Q: The target is an enamine/imine deaminase from Alphaproteobacteria: MLKIVNKGARSDLPFSPAIVAGDMVFVSGQASVGREDGHIINGTFEEEMRRSIENMEAILLAEGLTLDHVINVRCYLARSEDVAEHNRIYAEYFSEPRPTRTTITGVLGTMLKYELDCVAYAPQRRQEAKRD

The starting minibinder is: QEEKKVEIARKLARERRKLAREGDPNAEEKFKKFYKKTVSSSNFDDDKFKRAAKLIYRRFKRYIKRKKQ

Backbone model:
């Protein structure tokens, strides 16, 4: 059973922002764009990285999830020189136990410094509110 | 509205990360006040919103308990 999530940043490109498949949520690549207009917002590496992660977070929050539900992340960096800064900032968003991760550098062309996607898993979404 | 509830949850998540980054010795008290102010200004009966906000608060409590960075 699939649910198309249309709560991502505005885009006319051919993809879904996310798909819910049972207990899993697949989130398309998120980048430094404005949520209302989908336009690229350039900045420092840190600014683009934080905006990208928080755009992804907003999609998860719309489904009642947080970054703590993420089990897999793929990170795309334009420059390998940004890896140390990436790891420092990344740890602010993904605490223990951390999702599995792949980091690829030297991609994205010239318009973006950072992009990421994820898979989230919530087998007990309704029951998590009862845990405490 | 759904978009407003998402934005409130984003504000909670951002504040949690800000306080953790600053290393404030009173971070737990400050976040608790921010959480109450932010949540009480909205109608908190949406199960998805309530669950996300609660999980953000739980993550912050684990951070405080675990260590100083």
């Amino acid at each position: 059973m699939l649910k198309i999530v249309n709560k991502g940043a505005r885009s006319d490109l051919p993809f879904s922002p996310a798909i819910v498949a049972g207990d899993m949520v697949f989130v398309s690549g998120q980048a430094s764009v404005g949520r209302e207009d989908g336009h690229i917002i350039n900045g420092t590496f840190e600014e683009e990285m934080r905006r990208s992660i928080e755009n992804m977070e907003a999609i998860l929050l719309a489904e009642g999830l947080t970054l703590d539900h993420v089990i897999n992340v793929r990170c795309y960096l334009a420059r390998s020189e940004d890896v140390a800064e990436h790891n420092r900032i990344y740890a602010e968003y993904f605490s223990e136990p951390r999702p599995t991760r792949t980091t690829i550098t030297g991609v994205l062309g010239t318009m973006l410094k950072y992009e990421l996607d994820c898979v989230a898993y919530a087998p007990q979404r309704r029951q998590e509110a009862k845990r405490d | 509205q759904e978009e407003k509830k998402v934005e409130i949850a984003r504000k909670l998540a951002r504040e949690r990360r800000k306080l953790a980054r600053e290393g404030d010795p009173n971070a737990e008290e400050k976040f608790k006040k921010f959480y109450k102010k932010t949540v009480s200004s909205s109608n908190f009966d949406d199960d998805k919103f309530k669950r996300a906000a609660k999980l953000i608060y739980r993550r912050f409590k684990r951070y405080i308990k675990r260590k100083k960075q």

A: Every structure and binding outcome discussed here is a computed prediction, not a measurement.

Q: The first candidate puts R21K in binder helix 1 and Y63K in helix 3. The starting binder has no reliable placement, so the old contacts are unknown. Do these edits impair binding?

A: No, they improve predicted binding. K21 forms a salt bridge with target E92, despite lying near target R50, while K63 grazes target S95. Neither edit can be credited alone, and both enter the parent sequence.

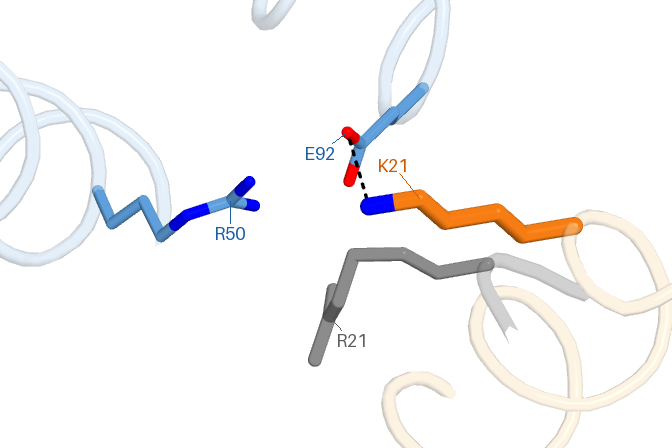
R21K near target R50 and E92, with the old side chain gray, the new one orange and target residues blue. Each close-up shows one of several predicted models, with close polar atoms joined by dashes; the text goes by what most predictions agree on, which may be fewer bonds.

Q: Binder R10 rests against target A58 and L61, close to target R35. Is R10Q beneficial, detrimental or neutral?

A: Beneficial in the prediction, and it is kept. Q10 hydrogen-bonds to target R35, E57 and the E54 backbone, and lies against E57 and L61. Binder E7 loses its salt bridge to R35, but trading charge repulsion for hydrogen bonds probably outweighs that.

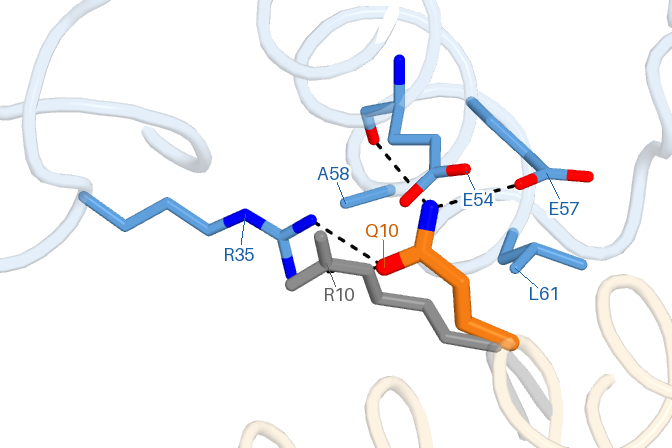
R10Q with target R35, E54, E57, A58 and L61.

Q: Binder E2 pairs with target K7, and binder F49 touches target A62. Would a candidate with E2N and F49Y be preferred over the parent sequence?

A: No, neither is predicted to bind better, so the parent stays. N2 only brushes K7, while Y49 still meets A62. That salt bridge seems dispensable.

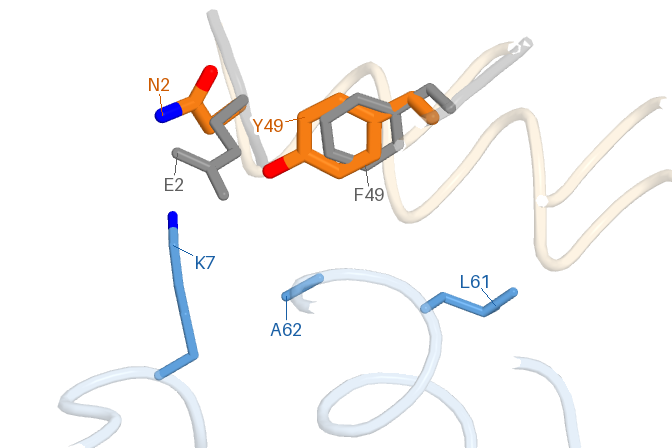
E2N and F49Y with target K7, L61 and A62.

Q: Binder R14 forms a salt bridge with target E54, near target R35. Tell me if R14H with F49Y compromises binding.

A: Yes, predicted binding is compromised, and both are dropped. H14 hardly reaches E54, Y49 stays on target A62, and binder V6 loses target L61. Since the previous candidate tolerates F49Y, the lost bridge is a likely cause, though R14H is not tested alone.

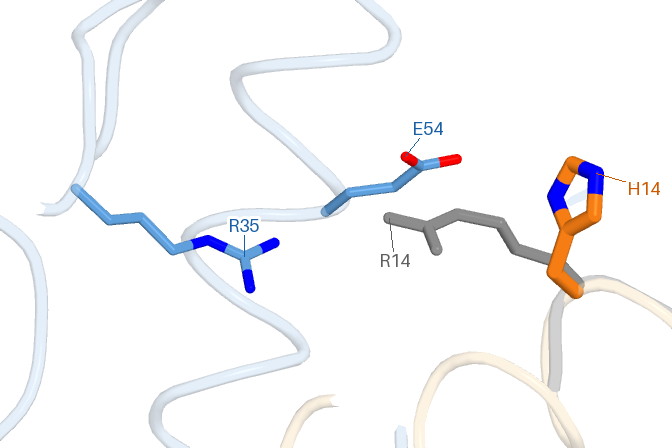
R14H with target R35 and E54.

Q: Binder A9 touches target L61, and binder F49 touches target A62. Is binding gained or reduced with A9M and F49W?

A: Neither; it is predicted to be about the same, and the parent stays. Both new side chains meet L61, and binder Q10 gains target A58, but binder V6 loses L61. The added bulk may just redistribute the packing.

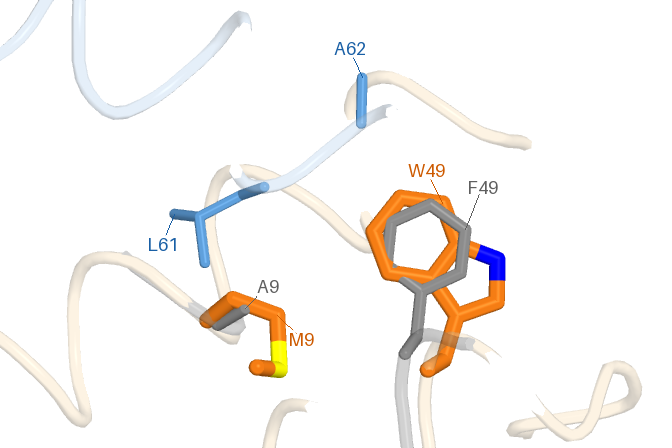
A9M and F49W with target L61 and A62.

Q: Binder A9 sits on target L61, and binder Q10 hydrogen-bonds to target R35, E54 and E57. Do A9D and Q10K impair binding?

A: Yes, predicted binding is severely impaired, and both are rejected. The binder no longer has a reliable placement. A carboxylate against leucine and a positive charge near R35 could both be costly, but their effects cannot be separated.

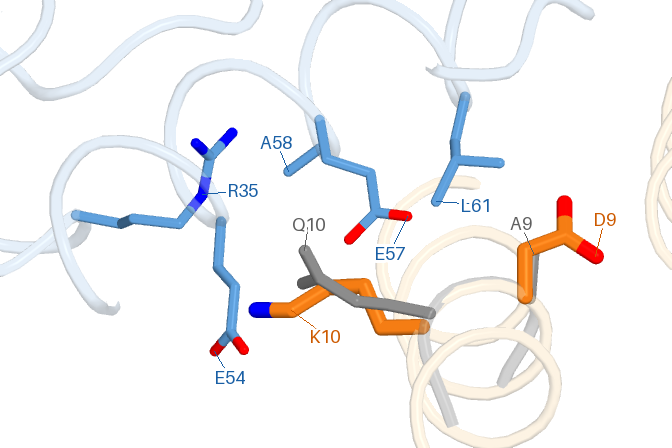
A9D and Q10K with target R35, E54, E57, A58 and L61.

Q: Binder R51, in helix 3, grazes target G64. Choose one label for R51Q: beneficial, detrimental or neutral.

A: Neutral as modelled, so it is not kept. Q51 skims target R125, and binder K48 gains contact with target E63. Position 51 looks peripheral.

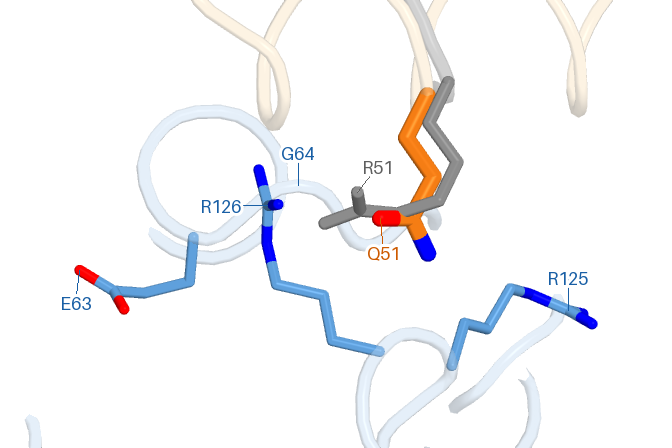
R51Q with target E63, G64, R125 and R126.

Q: Binder E2 pairs with target K7, and binder V6 nestles against target A58, L61 and A62. Would E2A with V6I be preferred over the parent sequence?

A: No, predicted binding is similar, and the parent stays. A2 barely reaches K7, and I6 keeps only A58 and A62. Target R35 gains a salt bridge with binder E3 but loses its hydrogen bond with binder Q10, so the changes may offset each other.

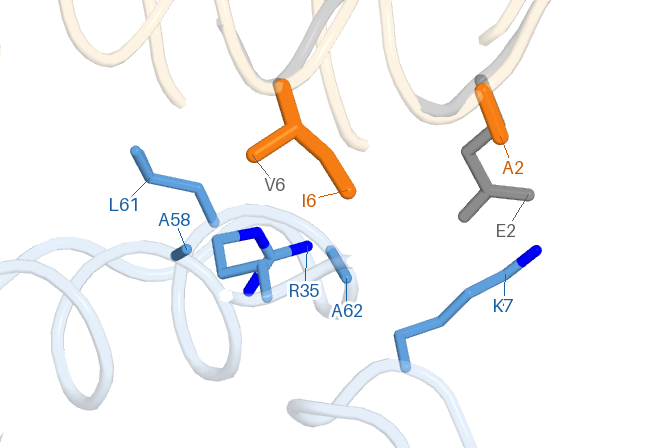
E2A and V6I with target K7, R35, A58, L61 and A62.

Q: Binder A20, in helix 1, makes no lasting target contact. Tell me if A20I compromises binding.

A: It doesn't; it strengthens predicted binding and is kept. I20 makes no lasting contact either, and binder R59 loses a hydrogen bond to the target E96 backbone. The contacts do not explain this gain.

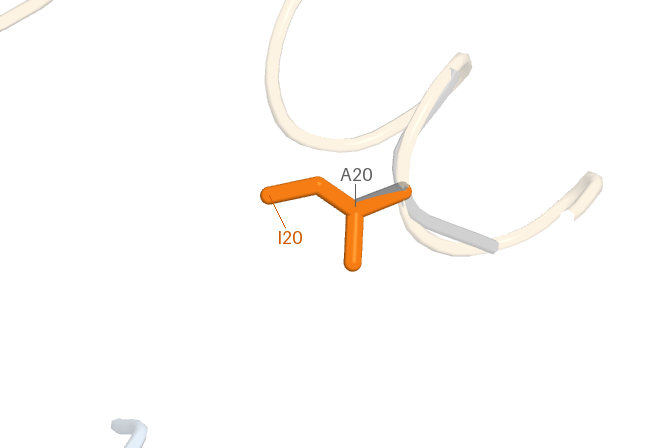
A20I, with no target residue close enough to draw.

Q: In helix 3, binder A52 lies against target G64, while binder F60 has no consistent target contact. Is binding gained or reduced with A52L and F60T?

A: Gained, by prediction, and both carry forward. L52 reaches target L61 as well as G64, and T60 remains unengaged. Binder E2 loses its bridge to target K7, and binder Q10 and F49 lose packing against target E57 and A62, respectively. Leucine may cover the nonpolar patch better, but neither edit is isolated.

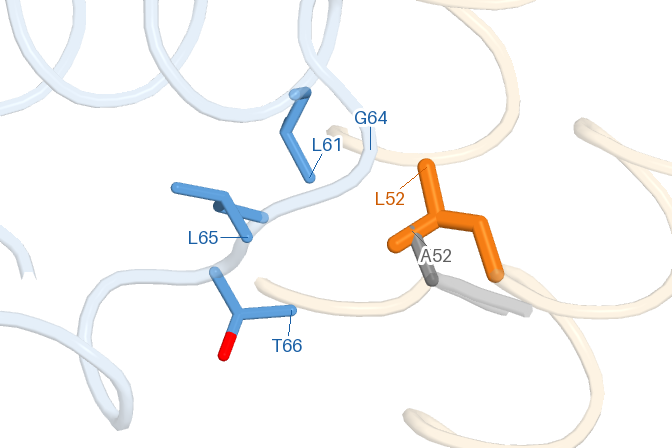
A52L with target L61, G64, L65 and T66.

Q: Binder A13 brushes target E57, and N43, in a binder loop, has no regular target partner. Do A13L and N43G impair binding?

A: No, they improve computed binding, and both are kept. L13 presses against target E57 and L61, while G43 finds no partner. Binder Q10 gains target A58, binder R58 pairs with target D132, and binder I56 loses target T66. Fuller packing around L61 may help, though the loop edit could also contribute.

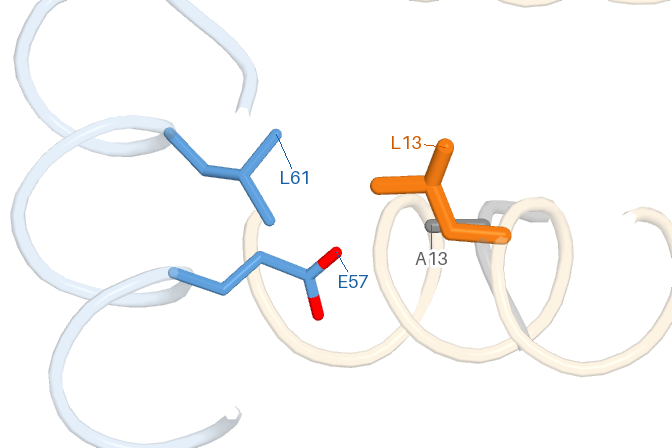
A13L with target E57 and L61.

Q: Binder R17 forms salt bridges with target E54 and E57 and leans on target E92 and Y93. Is R17I beneficial, detrimental or neutral?

A: Detrimental in the prediction, so arginine stays. I17 keeps the packing but loses the bridges, suggesting that this acidic site needs the charge.

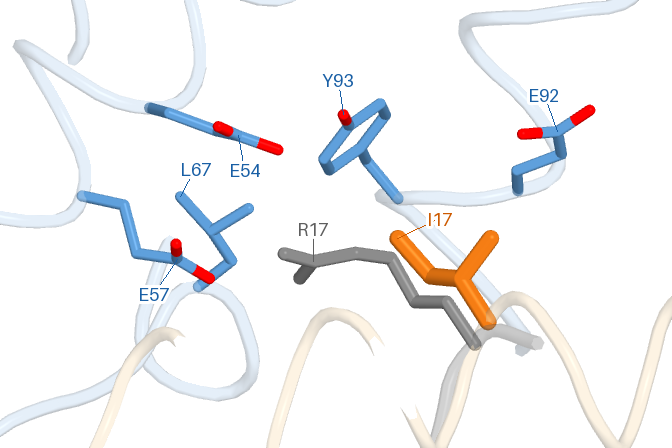
R17I with target E54, E57, L67, E92 and Y93.

Q: Binder R51 now grazes target A129. Would R51Q be preferred over this parent sequence?

A: No, neither is expected to bind better, and the parent stays. Q51 has no persistent contact, and binder R59 loses its salt bridge with target E128, apparently at little cost.

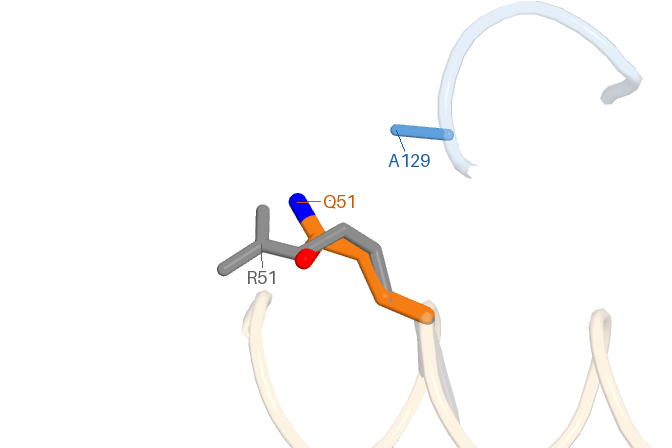
R51Q with target A129.

Q: Binder I8, in helix 1, has no stable target contact. Tell me if I8V with R51Q compromises binding.

A: No, predicted binding is intact, though neither edit is adopted. Neither new residue engages the target steadily. Binder R58 and R59 lose their bridges to target D132 and E128, which suggests those pairs matter little.

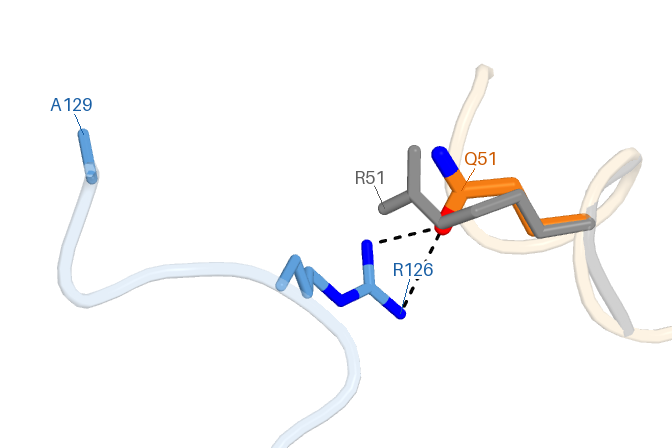
R51Q with target R126 and A129.

Q: Binder E22, also in helix 1, lacks a regular target partner. Is binding gained or reduced with E22D and R51Q?

A: Neither; modelled binding is essentially unchanged, and the parent stays. D22 and Q51 make no lasting contacts, probably explaining the tolerance.

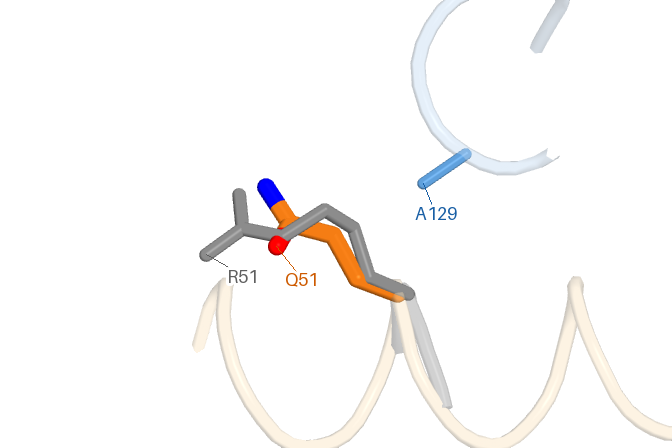
R51Q with target A129.

Q: Binder A9 rests on target L61. Does A9G impair binding?

A: No, predicted binding is left intact, but alanine stays. G9 only skims L61, binder L13 gains target T66, and binder R58 and R59 again lose their bridges. Neighboring side chains may cover L61 well enough.

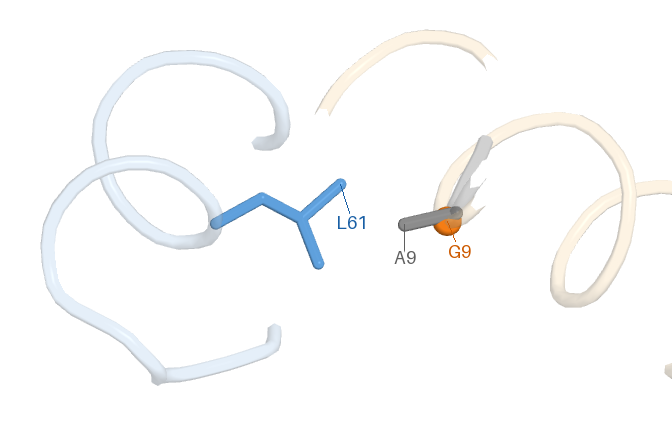
A9G with target L61.

Q: Which design is best overall?

A: The one carrying R10Q, A13L, A20I, R21K, N43G, A52L, F60T and Y63K. It has a confidently modelled interface and is predicted to bind far better than the start: QEEKKVEIAQKLLRERRKLIKEGDPNAEEKFKKFYKKTVSSSGFDDDKFKRLAKLIYRRTKRKIKRKKQ

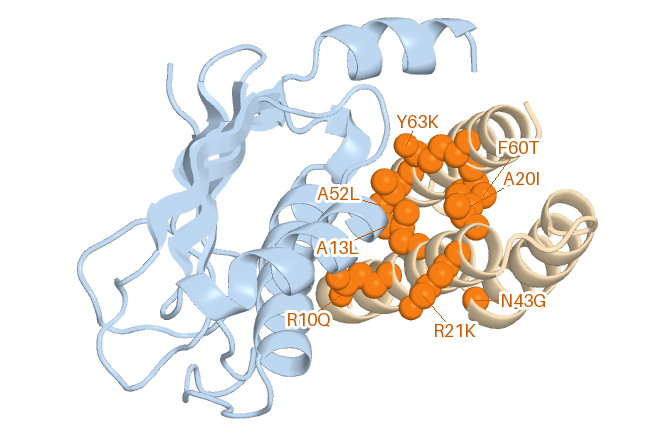
The final complex, with the target pale blue, the binder pale orange and side chains that differ from the start as orange spheres.

Q: What does this target want from a binder?

A: The predictions favor nonpolar cover around target L61, supplied by binder V6, A9 and L13 in helix 1 and L52 in helix 3. Beside it, they favor a neutral hydrogen-bonding residue, binder Q10, between target R35 and E57.

They also favor long, positive side chains facing the target's acids: binder R14 at E54, R17 at E54 and E57, and K21 at E92. Binder R16 and K63 pair with target D68, though neither is tested alone. The bridges from binder R58 and R59 to the target's C-terminal end seem optional, and binder positions 2, 8, 22, 49 and 51 tolerate the edits tried.

The predictions argue against removing the arginines at binder positions 14 and 17, placing a positive charge at position 10, and especially combining that charge with an acid at position 9, next to target L61.